# Antibody mutants against the Fels-1 Prophage Protein-like protein

The target is the Fels-1 Prophage Protein-like protein from Pseudomonadota: MKRAWGLLALLGVAACAGAAGSKQALKTPVPGVVCDKYVCADSNGLSAPLTEKYLGKNAGKKLASLGDFDHTQFTFANGIFCDVKEKLCRKDRYYGMDGKRSGAIDQHTTNLLFHPQPAKK

The starting antibody Fv, numbered sequentially along each chain: VH: EVQLVQSGAEVKKPGSSVKVSCKASGGKSVNYELSWVRQAPGQGLEWMGVINPFYDTTDYAQKFQGRVTITADESTSTAYMELSSLRSEDTAVYYCARTSSDPEIPGLPYWGQGTLVTVSS VL: NFMLTQPHSVSESPGKTVTISCTRSSGGKLEATVQWYQQRPGSAPTTVIYRNKFRPSGVPDRFSGSIDSSSNSASLTISGLKTEDEADYYCQSYVSGKDQVVFGGGTKLTVL

Modelled complex:
């Protein structure tokens, strides 16, 4: 019989216990601004100024220090992926077998970021 | 352009630990992740775990849970993989590999040169 | 959560076409994109296909990728084989909804 390649079974079945599975809740300091512990975004994407304003000077500088990258597609620390062009947030950033985004729509974050309601004050 | 440069080869005794470094140049964002992948002599690629250096979040393959620790130091653009309780079966080339900063490109387009770790008595 | 099965080895002559399969062999449907890597002896892997069918800059168009959902598989096809294509080839996907990477067992391509 032919020899197996020897590594079929070595693939990473998820280590559930070690996963930083999340899941800090996102915060909305004002309508239309969504933050995790590290960054803030609005409907135009990740914002170093908003990050500085709501998370402090060091957080804003950390985001700004990354240099140029696409601020309109990003993943919050809890794994929620947001796309400004699509105006959607999804539960993950991955692609399905058809080559398109496969993460289920996260309607809550989508609404917070792209369809904010006026503050209840 | 992203380049990944790893620390040099190591010879270790059973029961000890090894810490391999991976220094990155270029290509930062909140979206990128760095994986550690090993390859035993004559064997295939085996994923060990991943870090998002911006968020400092990790996930590990179940096989390595409890023995592997992946860390990053953003001030030096360097990631580390530490594997403890070494056995002869851990003899392998250890690679760091990372995602593109372009979220339209999944997978691991950037690889370090590899670090041979030999575990022998 | 799933395994990717590749043939252990394939061989073919220069100028011919080879297809290397990558099948999810247990547990459910292949639900994430498939990447393909080439690894020459003594070197790190390099990407030849990402997101099922796209080629990175510099990869010849004789490399192509496809998905067949009915057979729960992906394929790498290399036409016009050259001796320089002799390498190990790995498919790779993700655990659905997670950042965990899964590699296939690898296929040794011999060009004779």

Nothing here is measured; all structures and binding effects are computed predictions.

## Around target R93 and A15

VH E33, in CDR-H1, forms a salt bridge with target R93. Does the VH E33L mutant enhance binding?

Result: Yes, it enhances predicted binding and becomes the template, the design on which further mutations are made. Leucine only grazes R93, but the antibody repositions, and VL D99 gains a hydrogen bond to target Y94 as VL N52 loses its bond to target M97. The new fit may outweigh the lost salt bridge.

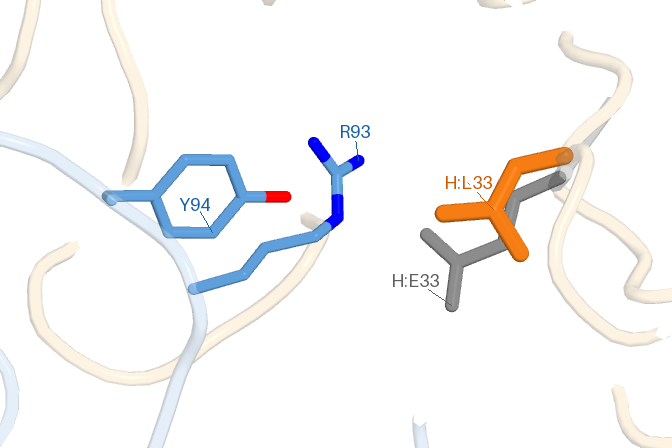
VH E33L beside target R93 and Y94, with the old side chain gray, the new one orange and target residues blue. Dashes in these pictures mark polar contacts in a single prediction; some don't hold up in repeat predictions, and the text doesn't count them.

VL Q100, in CDR-L3, hydrogen-bonds to the backbone of target A15. Tighter or looser binding after VL Q100I?

Result: Neither, really, in the prediction, so the template stands. Isoleucine finds no lasting partner and the complex resettles, suggesting that the A15 bond is dispensable.

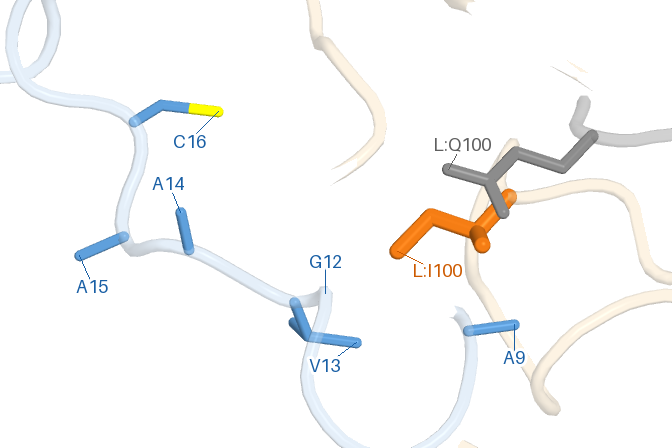
VL Q100I with target A14, A15 and C16.

## The target helix and CDR-H2

VH F54 lies against target V39, K62, L63 and L66, and its backbone hydrogen-bonds to K62. Does VH F54V improve binding?

Result: No, it makes predicted binding far worse. Valine keeps no stable contact, and as the antibody moves, VH V30, N31 and Y55 also lose interactions. The aromatic ring probably reaches a hydrophobic patch that the shorter valine cannot.

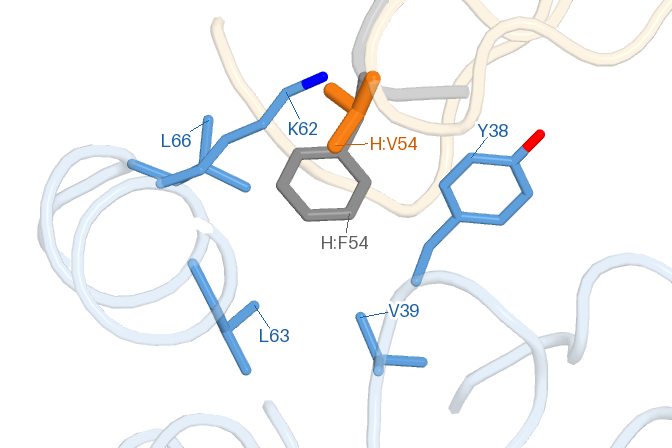
VH F54V with target V39, K62, L63 and L66.

## Near target Q73 and M97

VH E104, in CDR-H3, hydrogen-bonds to target Q73. What does VH E104S do to binding?

Result: Nothing notable; modelled binding holds steady, and the template keeps glutamate. Serine merely brushes target Q73, Y95 and R101. The lost bond seems to add little, perhaps because water can replace it.

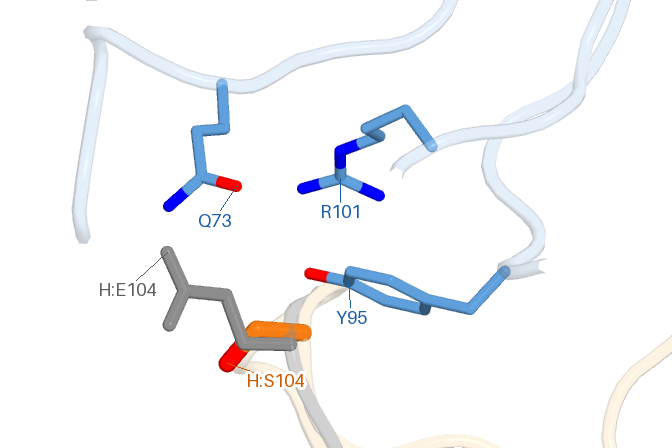
VH E104S with target Q73, Y95 and R101.

VL E31, in CDR-L1, makes only glancing contact with target Y95, G96 and M97. Is VL E31D an upgrade over the template?

Result: No, it is a predicted downgrade. Aspartate keeps the charge and skims the same residues, and VL N52 even regains its bond to the target M97 backbone. The contacts do not explain this loss.

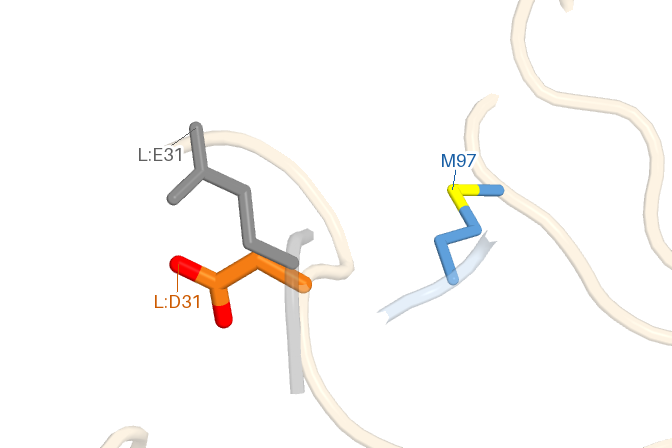
VL E31D beside target M97.

## Target F69 and CDR-H1

VH S29 rests against target F69. Does the VH S29T mutant enhance binding?

Result: No, it sharply reduces predicted binding. Threonine only grazes target L66, and in the altered arrangement VH V30 leaves target L46 while VH N31 loses target F74 and T75. The added methyl group may be hard to accommodate, displacing the loop.

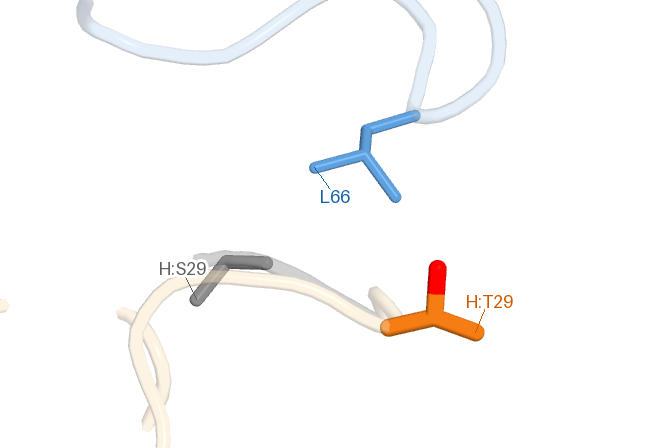
VH S29T near target L66, with the old antibody overlaid on the new pose.

## The target's paired tyrosines

VL R51, in CDR-L2, lies against target Y95. Tighter or looser binding after VL R51D?

Result: Much looser, by prediction. Aspartate makes only faint contact with target G99. Arginine's long, positively charged side chain suits an aromatic ring, and a short acid probably offers neither the reach nor the attraction.

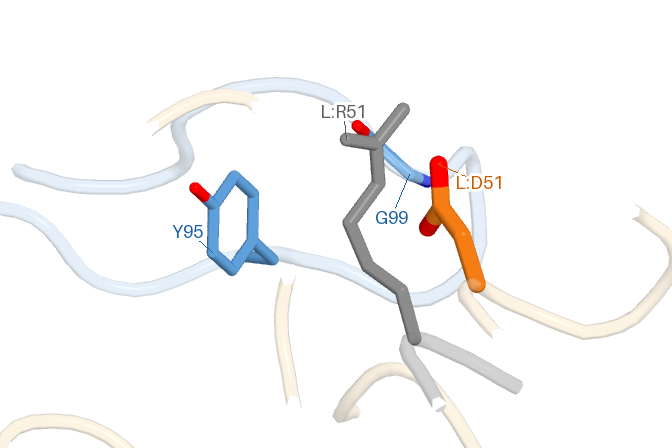
VL R51D with target Y95 and G99.

VL Y94, in CDR-L3, sits against the target's own Y94. Does VL Y94R improve binding?

Result: No, the computed effect is roughly neutral, and tyrosine stays. Arginine preserves the contact and adds a hydrogen bond to the target Y95 backbone, but the antibody shifts, parting VH V30 from target F69 and breaking the VH E104 bond to target Q73. Gains and losses plausibly cancel.

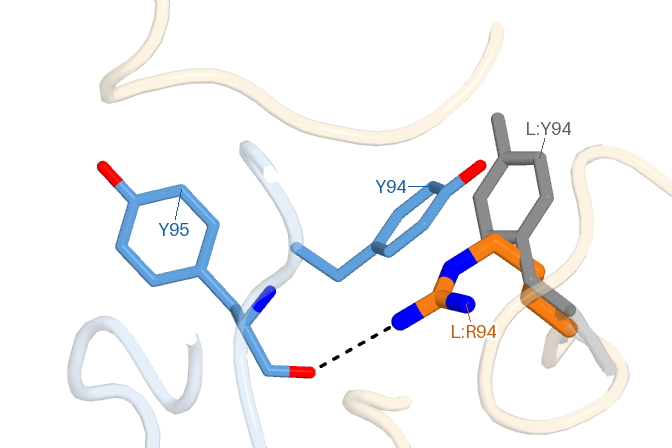
VL Y94R with target Y94 and Y95.

## The strand at target T75

VH Y55, in CDR-H2, touches target Y38, F76 and A77, and hydrogen-bonds to target D36 and the T75 backbone. What does VH Y55W do to binding?

Result: It greatly weakens predicted binding. Tryptophan covers much the same surface without those hydrogen bonds, and VH V30 and N31 lose contacts as the antibody moves. The larger ring may push the neighboring loop out of position.

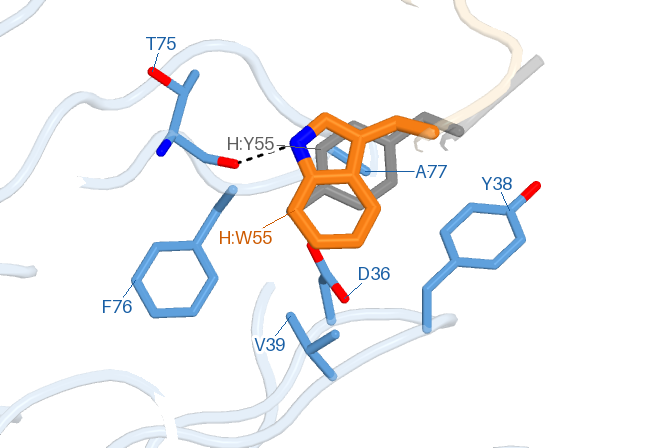
VH Y55W with target D36, Y38, T75, F76 and A77.

## The backbone of target Y95

VL T33, in CDR-L1, hydrogen-bonds to the target Y95 backbone through both its main chain and its side chain. Is VL T33S an upgrade over the template?

Result: Yes, it is a predicted upgrade, and joins VH E33L in the template. Serine keeps the main-chain bond and nestles against Y95. VL N52 regains its bond to target M97, although VL S69 loses touch with that residue. Removing a methyl group may let the loops fit more comfortably.

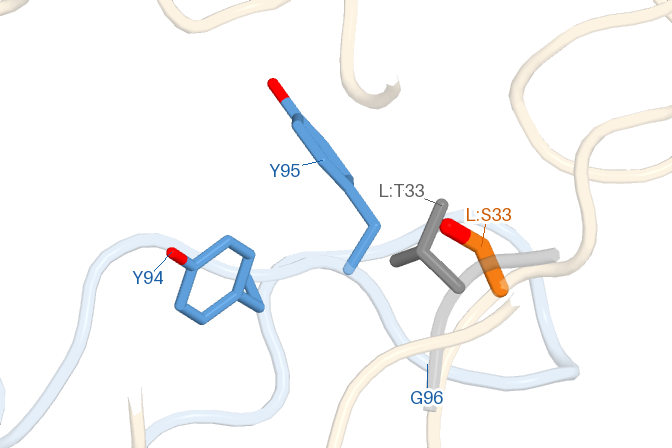
VL T33S with target Y94, Y95 and G96.

## Between target Y38 and T75

In this template, VH Y55 still touches target Y38, F76 and A77 and bonds to the T75 backbone. Does VH Y55W enhance binding in this setting?

Result: No, it reduces predicted binding. Tryptophan contacts the same patch and its backbone bonds to target Y38, but the T75 bond disappears. Excess bulk is again a plausible cause.

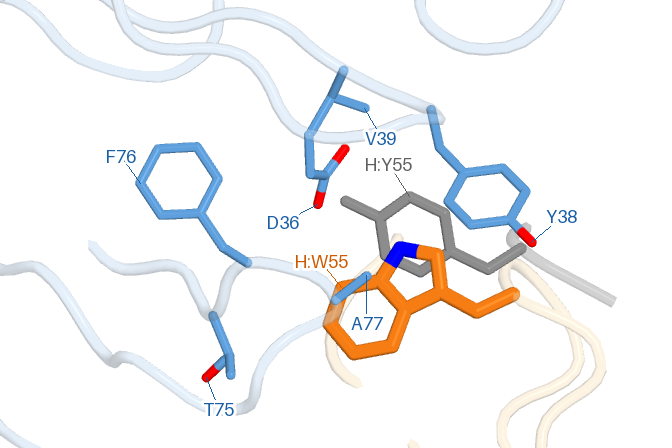
VH Y55W in the VL S33 background, with target Y38, T75, F76 and A77.

Asparagine would put a smaller, polar group into that same patch. Tighter or looser binding after VH Y55N?

Result: Neither, really; predicted binding is similar, and the template retains tyrosine. Asparagine touches target Y38 and bonds to it through its backbone as the complex readjusts. This mutant also lacks the T75 bond, so tryptophan's penalty more likely reflects its size or shape.

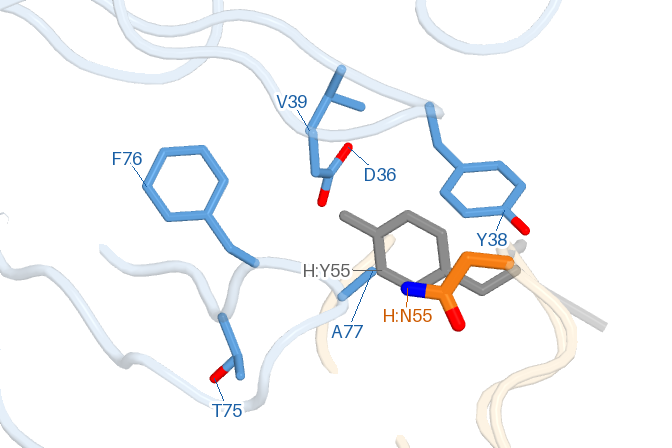
VH Y55N with target Y38, T75, F76 and A77.

## CDR-L1 and the target loop from D92 to S102

VL A32 lightly brushes target Y95, G96 and M97. Does VL A32K improve binding?

Result: Yes, predicted binding improves, and lysine enters the template. It forms a salt bridge with target D92, lies along target Y94 and hydrogen-bonds to target S102, while VH L33 settles against target R93. Its length and positive tip probably engage partners beyond alanine's reach.

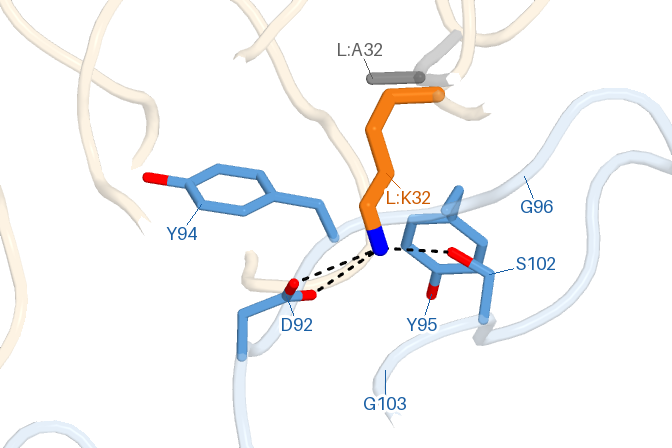
VL A32K with target D92, Y94 and S102.

Next door, VL S33 rests on target Y95 and pairs with its backbone. What does VL S33K do to binding?

Result: It severely weakens modelled binding. Lysine keeps those interactions and reaches target G96 and G99, but VL N52 loses its bonds to target G96 and M97, and VH L33 leaves target R93. The long side chain probably crowds a site better suited to serine.

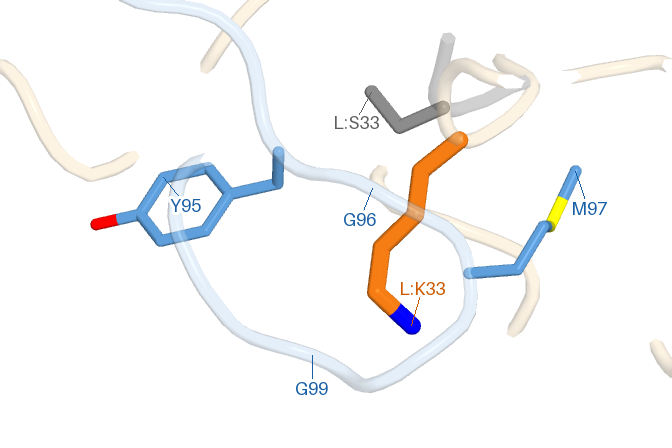
VL S33K with target Y95, G96, M97 and G99.

## The whole interface

The best design combines VH E33L, VL T33S and VL A32K, and is predicted to bind far better than the start.

Its sequence: VH: EVQLVQSGAEVKKPGSSVKVSCKASGGKSVNYLLSWVRQAPGQGLEWMGVINPFYDTTDYAQKFQGRVTITADESTSTAYMELSSLRSEDTAVYYCARTSSDPEIPGLPYWGQGTLVTVSS VL: NFMLTQPHSVSESPGKTVTISCTRSSGGKLEKSVQWYQQRPGSAPTTVIYRNKFRPSGVPDRFSGSIDSSSNSASLTISGLKTEDEADYYCQSYVSGKDQVVFGGGTKLTVL

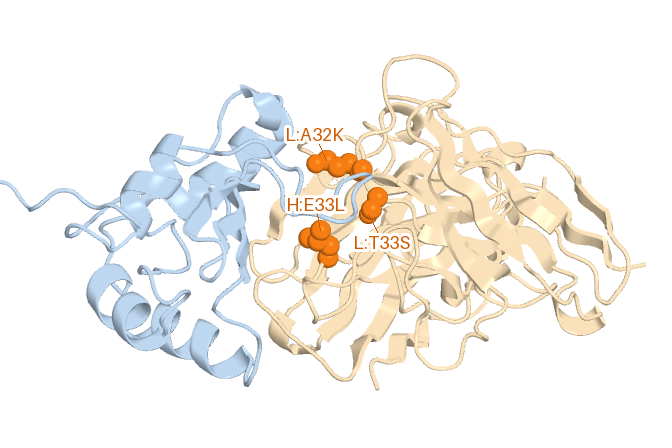
The final complex, with the target pale blue, the antibody pale orange and side chains that differ from the start as orange spheres.

What does this target want from a binder? Along its D92 to S102 loop, the predictions favor long, positive side chains at VL 32 and VL 51, and a small serine at VL 33. They also prefer glutamate to aspartate at VL 31, and leucine to glutamate at VH 33, even beside target R93.

Around the target's helix and nearby strand, they favor an aromatic ring at VH 54, serine at VH 29, and tyrosine or asparagine at VH 55. They argue against shrinking VH 54 to valine, placing an acid at VL 51, or adding bulk at VH 29, VH 55 or VL 33, where a larger side chain can cost its neighbors their contacts.